# Mutating a minibinder against a phage gp6-like head-tail connector protein

Target, a phage gp6-like head-tail connector protein (possibly a single domain of it): MNEIIQDLLIDIPKASPNKLELLIKRAINQINNYLNKNFSESDSIKNFKYAIEQIVLDTYLYQQSKQYKDGIVRITEGERSIEYKSTSSTGRVIFTDEVKAMLPTPYVRLMG

Starting minibinder, 85 residues: SKATIAMLSTMIEGLKNMIVALANSSLSKKMKLRGLKVIGRGLRLFGRMVRRANLPPQAEANFRFRHRRYRFRRNRLLREVEASS

Here is the predicted structure of the unmutated complex.
């Protein structure tokens, strides 16, 4: 976990380590759902590191673009602090065909 | 082939490490710019080699991501060096 966070911080140095950990866990969940198999966190990072990193980078940069465009990230005027909790973005990540190309063929259940 | 994948992996990791080494070095602005040009040529060669290597799809996708990512890192360092006094 810490090693992949540090590797991502090279590309996005302003990102919070806590935010990156959240995005990594979401990326792992997305990959496991896509593959129809539950890999542990350590096995997911070991086997799918670059796919996880691409998901995290794509998702983080999209969220920064949206927040910047909307102006929501402005901490506030000096008279008060406004704290926004993102409830609309729960669990969602950018999961592209380019990332799917990095992954093995999903495991398929025979309904036989 | 396994040999081709190992060679490409060594090449792209070497290019990444050269970017880190230049960033951390005390070399002059002129020498850093020269080194970044060499790295740029290496990244372009790497891109051509990946396109021509007829790799398994997963290996190709991984190399394309690493290539794009390290090109962004090299280009950012180039801007920082160009802006330095």
């Amino acid at each position: 976990m810490n090693e992949i966070i540090q590797d991502l911080l090279i590309d996005i140095p302003k990102a919070s380590p806590n935010k990156l950990e959240l995005l990594i866990k979401r990326a792992i969940n997305q990959i496991n759902n896509y593959l129809n198999k539950n890999f542990s966190e350590s096995d997911s990072i070991k086997n799918f590191k670059y796919a996880i990193e691409q998901i995290v980078l794509d998702t983080y940069l999209y969220q920064q673009s949206k927040q910047y465009k909307d102006g929501i990230v402005r901490i506030t005027e000096g008279e008060r602090s406004i704290e926004y909790k993102s409830t609309s973005s729960t669990g969602r990540v950018i999961f592209t065909d380019e990332v799917k190309a990095m992954l093995p063929t999903p495991y398929v259940r025979l309904m036989g | 082939s396994k040999a081709t994948i190992a060679m490409l992996s060594t090449m792209i990791e070497g290019l990444k490490n050269m970017i880190v080494a230049l960033a951390n070095s005390s070399l002059s602005k002129k020498m850093k710019l020269r080194g970044l040009k060499v790295i740029g040529r290496g990244l372009r060669l790497f891109g051509r080699m990946v396109r021509r290597a007829n790799l398994p799809p997963q290996a190709e996708a991984n190399f394309r991501f690493r290539h794009r990512r390290y090109r962004f890192r090299r280009n950012r360092l180039l801007r920082e060096v160009e802006a330095s006094s």

The site comprised an acidic stretch of the target (D7, I10, D11), a middle patch (Y50, E53, Q54, L57) and the end of a helix running into a loop (E98, A101, M102, L103, P104). The binder faced it with helix 3, from Q58 near the loop to R76 near the acidic stretch. All structures and binding outcomes here were computed, not measured. Each variant was made from, and compared with, the best design so far, called the incumbent.

## E13D/R68K/R69K

Binder E13, in helix 1, grazed target Y50, and R68, in helix 3, grazed target Q54 and E98. R69 formed salt bridges with target D7, D11 and E53, hydrogen-bonded to the D7 backbone and packed against L57.

The variant was predicted to bind much worse and had no reliable pose. Lysine keeps the charge but lacks arginine's branched group for bridging several partners. That made R69K the likeliest cause, although it was not tested alone.

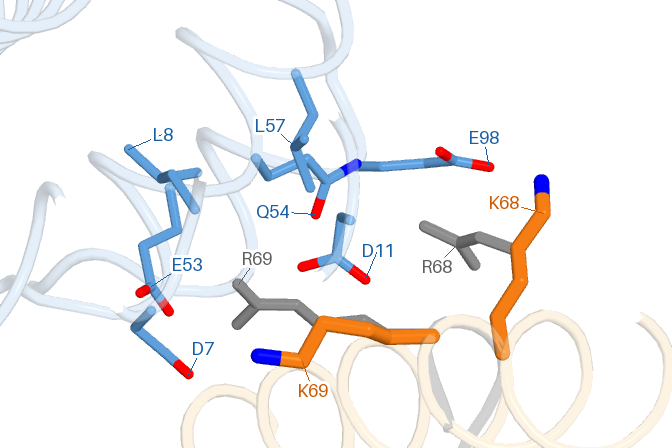
R69K and R68K overlaid on the earlier pose near target D7, D11, E53 and E98, with old side chains gray, new ones orange and target residues blue. Here and below, any dashes link polar atoms that lie close in one sampled model; the discussion ignores those that don't recur across predictions.

## I19V

Binder I19, in helix 1, had no consistent contact with the target.

Trimming it to valine was predicted to be advantageous, and this variant became the incumbent. V19 also stayed clear of the target, so the contacts did not explain the gain.

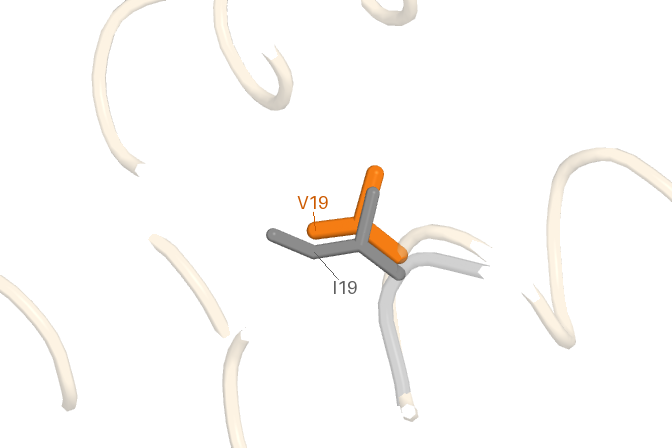
I19V, with no target residue near enough to draw.

## F65I

Binder F65, in helix 3, lay against target Y50, E53, Q54, L57 and M102.

The mutation was predicted to be severely damaging. The pose shifted, and I65 touched target Q54, E98 and M102 but no longer Y50, E53 or L57. Binder Q58, R69 and R73 lost hydrogen bonds to the target backbone. A short, branched side chain probably could not fill the space of the flat ring, which unsettled contacts along the helix.

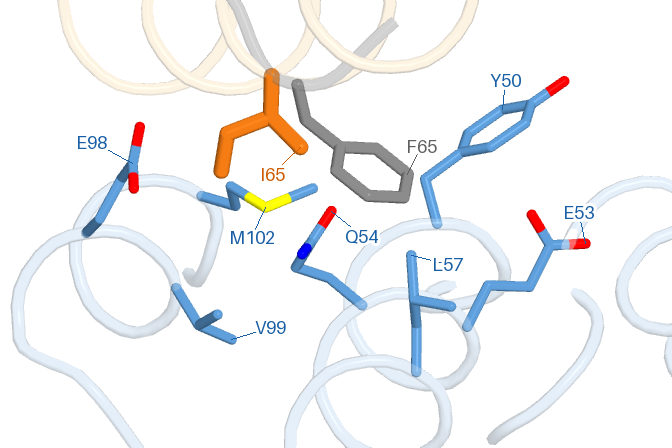
F65I among target Y50, E53, Q54, L57, E98 and M102.

## V38A/P57K

Binder V38, in helix 2, made no lasting target contact, while P57, in helix 3, brushed target A101.

This pair was predicted to bind better and was carried forward. A38 remained off the interface and K57 still only brushed A101, but neighboring Q58 gained packing against target M102. Removing proline may have let this end of the helix settle differently, though the mutations were not separated.

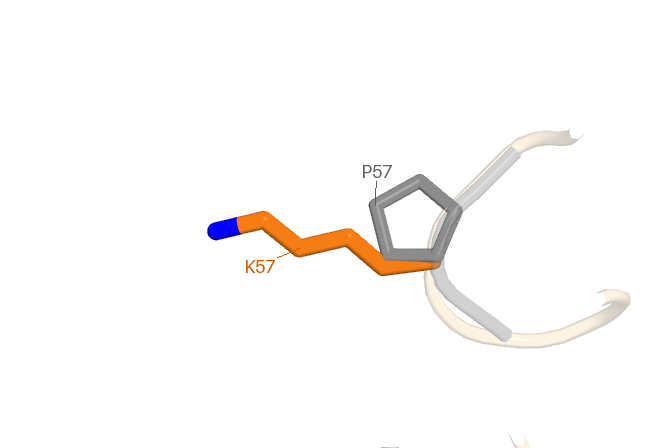
P57K, with no target residue within drawing range.

## E13A/L45K/V50Y

Binder E13 lightly touched target Y50. The binder's L45 and V50, both in helix 2, had no regular target contacts.

Predicted binding improved, and the variant took over as incumbent. None of the new side chains engaged the target consistently. Instead, binder Q58 gained packing against target P104, N62 hydrogen-bonded to the M102 backbone, and R69 packed against L57. The benefit was probably indirect, through the seating of helix 3, and could not be assigned to one mutation.

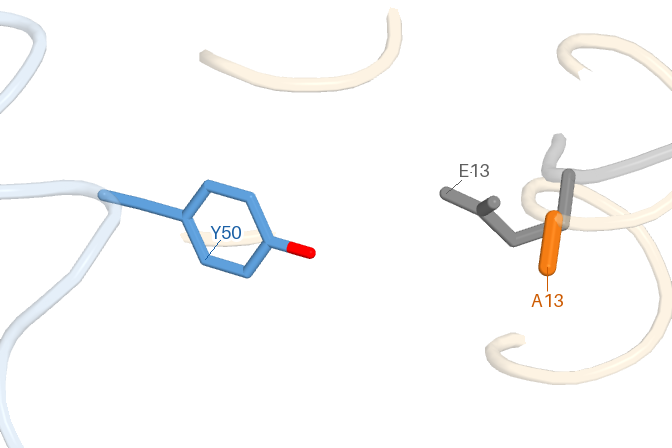
E13A beside target Y50.

## R66F

Binder R66, in helix 3, both packed against target Y50 and hydrogen-bonded to it.

With phenylalanine, the design was predicted to bind far worse, and no dependable pose emerged. A phenyl ring can pack against tyrosine, but it cannot supply that hydrogen bond or arginine's flexible reach, and either loss may have mattered.

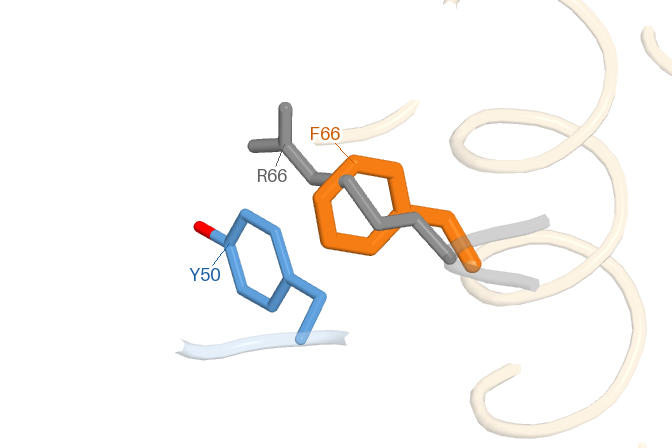
R66F next to target Y50.

## R73V

Binder R73, in helix 3, formed salt bridges with target D7 and D11, hydrogen-bonded to the D7 backbone and rested against I10.

Valine was predicted to be highly damaging. V73 packed against target I10 and D11 but made no polar bonds. Binder K16 gained a salt bridge to target D7 and V20 reached I10, while the Q58 contact with P104 and the N62 bond to M102 disappeared. The added contacts apparently could not replace a long, positive side chain between the aspartates.

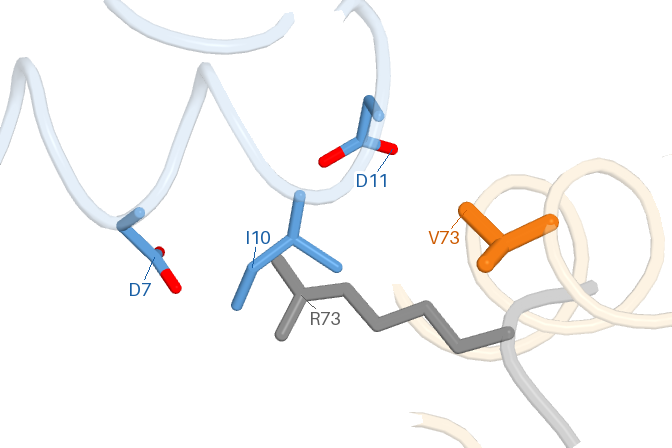
R73V with target D7, I10 and D11.

## Q58L/F65L

Binder Q58 hydrogen-bonded to the backbone of target M102 and packed against M102, L103 and P104. F65 covered the middle patch and M102.

The double mutant was predicted to bind much worse, with no credible pose. Leucine offers neither glutamine's amide nor phenylalanine's broad ring, so either mutation could have been responsible.

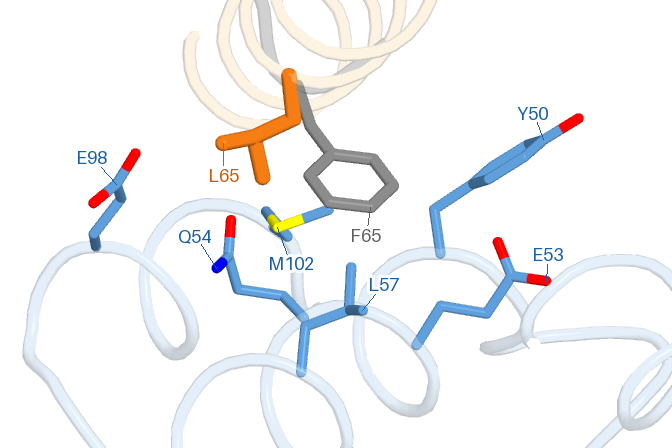
F65L overlaid on the earlier pose among target Y50, E53, Q54, L57 and M102.

## R76W

Binder R76, farther along helix 3, hydrogen-bonded to the backbone of target I10.

Predicted binding fell sharply, and the variant could not be placed reliably. Tryptophan can donate a hydrogen bond, but its rigid, uncharged ring was probably a poor substitute for a flexible arginine beside the acidic stretch.

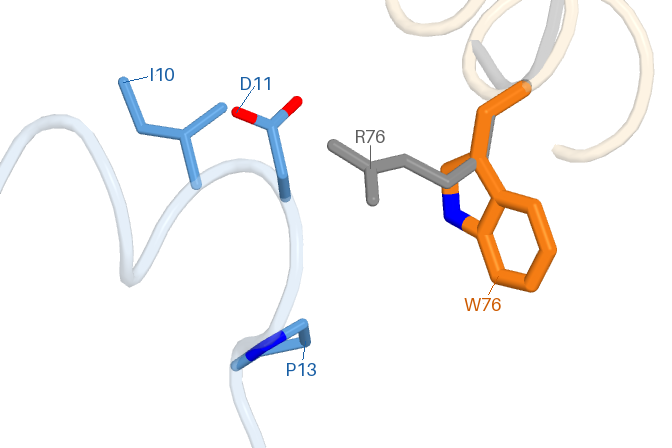
R76W superimposed on the earlier pose near target I10, D11 and P13.

## F65Y/R73M

Binder F65 sat against target Y50, E53, Q54, L57 and M102, and R73 paired with target D7 and D11.

Together these mutations were predicted to be strongly damaging and left the pose uncertain. Methionine retains length without charge, and tyrosine's hydroxyl may have crowded the middle patch. Because position 73 also changed, the result did not establish whether tyrosine alone would be tolerated.

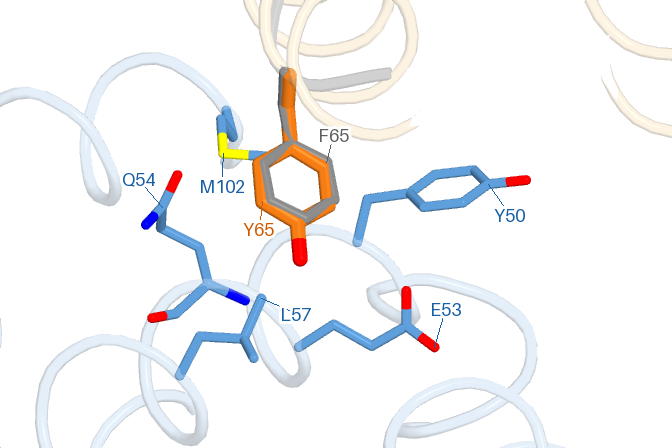
F65Y laid onto the earlier pose with target Y50, E53, Q54, L57 and M102.

## Q58E

Binder Q58 lay along target M102, L103 and P104, hydrogen-bonded to the M102 backbone.

Despite its similar shape, glutamate was predicted to bind far worse and gave no trustworthy pose. It replaces a hydrogen-bond donor with a negative charge, which probably suited the exposed backbone carbonyls at the end of the target helix poorly.

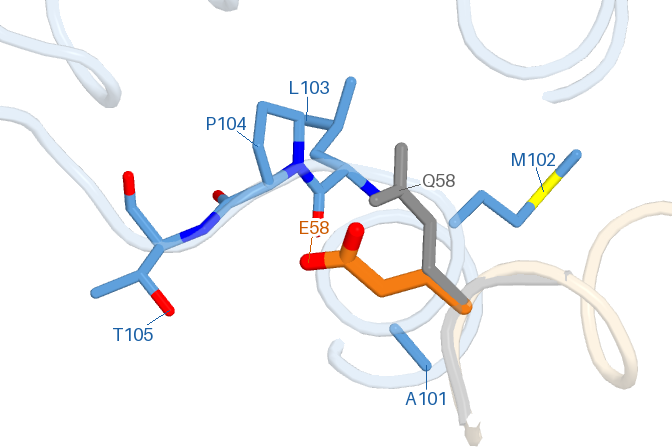
Q58E overlaid on the earlier pose beside target A101, M102, L103 and P104.

## N62I/F65M/R66Q

In helix 3, binder N62 hydrogen-bonded to the backbone of target M102, F65 spanned the middle patch, and R66 bonded to target Y50.

The combination was predicted to be severely damaging. I62 packed against target Y50 and M102 without the backbone bond. M65 kept only Y50 and M102, whereas Q66 preserved both the bond and the packing with Y50. Binder R69 lost its bond to the target D7 backbone, and K16 gained a salt bridge with D7. The losses at 62 and 65 were plausible causes, though neither was isolated.

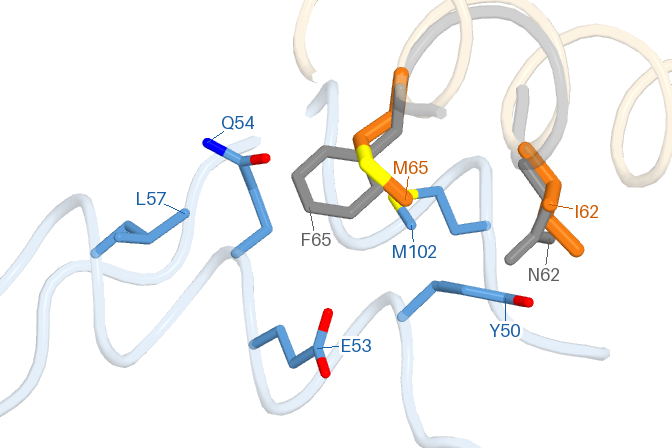
F65M and N62I with target Y50, E53, Q54, L57 and M102.

## R66F/R76E

Binder R66 hydrogen-bonded to target Y50, and R76 to the backbone of target I10.

This variant was predicted to bind much worse and lacked a convincing pose. R66F had already caused a large predicted loss alone, so the effect of R76E was unclear, although a negative charge near target D11 would be expected to be unfavorable.

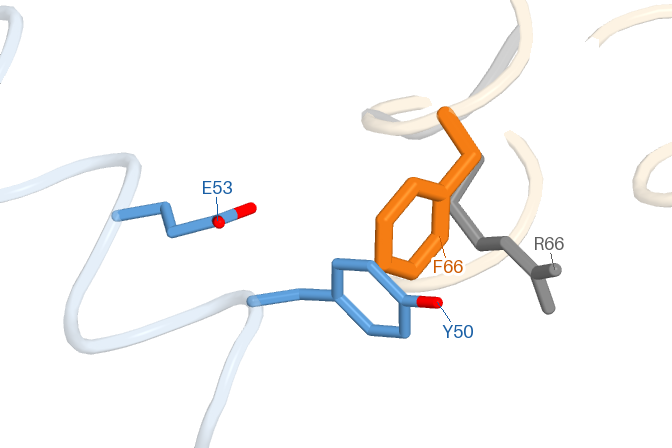
R66F superimposed on the earlier pose near target Y50 and E53.

## K57I/R69W/R76Y

Binder K57 skimmed target A101, R69 bridged target D7, D11 and E53, and R76 held the I10 backbone.

The set was predicted to be highly damaging, and no reliable pose was found. Every mutation removed a positive charge. Placing bulky tryptophan among the carboxylates was a likely problem, but the individual effects remained unresolved.

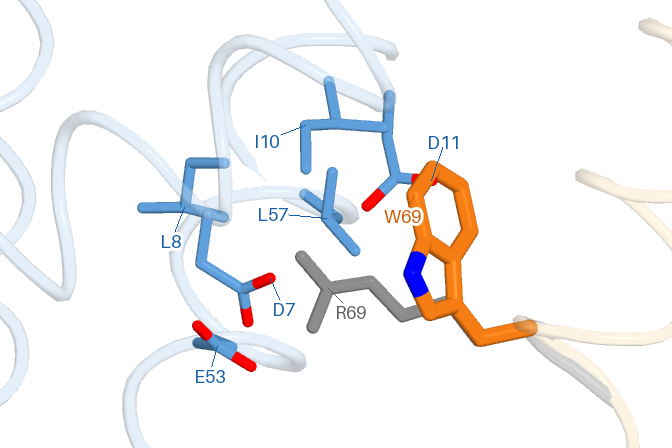
R69W laid onto the earlier pose among target D7, D11, E53 and L57.

## R76L

The contact made by binder R76 was its hydrogen bond to the target I10 backbone.

Leucine was predicted to weaken binding greatly. L76 made no persistent target contact, and binder R66 lost its bond to target Y50. Taken with R76W, this suggested that arginine's reach and polar tip helped secure this end of the interface.

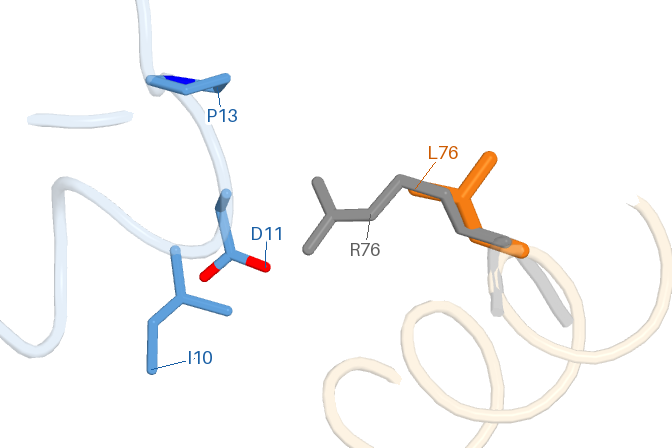
R76L near target I10, D11 and P13.

## T10K/Y50V/Y70L

Binder T10, in helix 1, and the binder's own Y50, in helix 2, had no stable target contacts. Y70, in helix 3, grazed target Y50.

The variant was predicted to bind far worse, and its placement was uncertain. Direct contacts offered little explanation. Y50V reversed part of an earlier gain, and the binder's internal packing may have suffered, but no single mutation could be blamed.

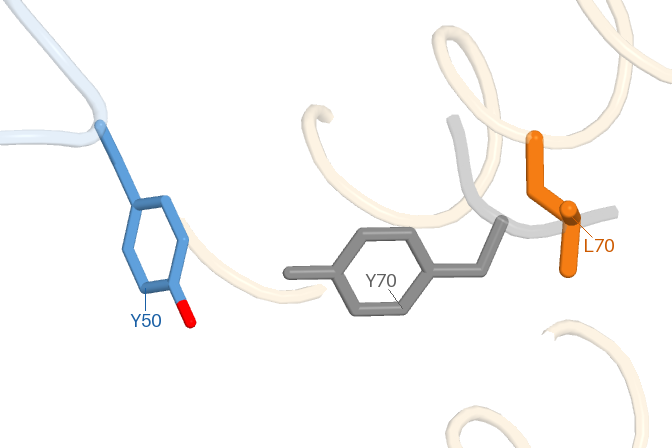
Y70L beside target Y50.

## The best design

The best design carried I19V, V38A/P57K and E13A/L45K/V50Y: SKATIAMLSTMIAGLKNMVVALANSSLSKKMKLRGLKAIGRGLRKFGRMYRRANLPKQAEANFRFRHRRYRFRRNRLLREVEASS

It was predicted to bind far better than the start, with a confidently modelled interface. All the retained mutations lay outside the main contacts.

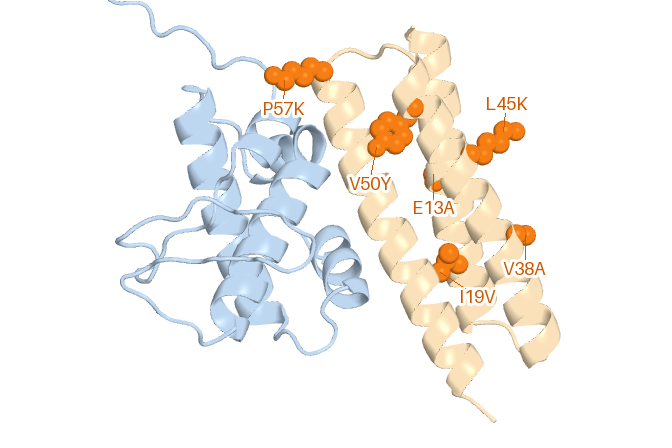
The whole final complex, with the target pale blue, the binder pale orange and side chains differing from the start as orange spheres.

## What this target wants from a binder

The predictions favored a helix with an aromatic center, positive charges toward the acidic stretch and neutral amides toward the loop. Binder F65 covered target Y50, E53, Q54, L57 and M102. Arginines at 69 and 73 paired with target D7 and D11, with R69 also reaching E53, while R76 bonded to the I10 backbone. Binder R66 held target Y50, and R68 paired with E98. At the loop end, Q58 and N62 bonded to the target M102 backbone, and small A61 packed against A101 and M102.

Single mutations argued against glutamate at binder position 58, isoleucine at 65, phenylalanine at 66, valine at 73, and leucine or tryptophan at 76. Positions 62, 68 and 69 were changed only in combinations, so their preferences were less certain. Overall, the predictions favored preserving this face, avoiding hydrophobic replacements for its polar contacts, and seeking gains in the surrounding scaffold, where changes could help or harm.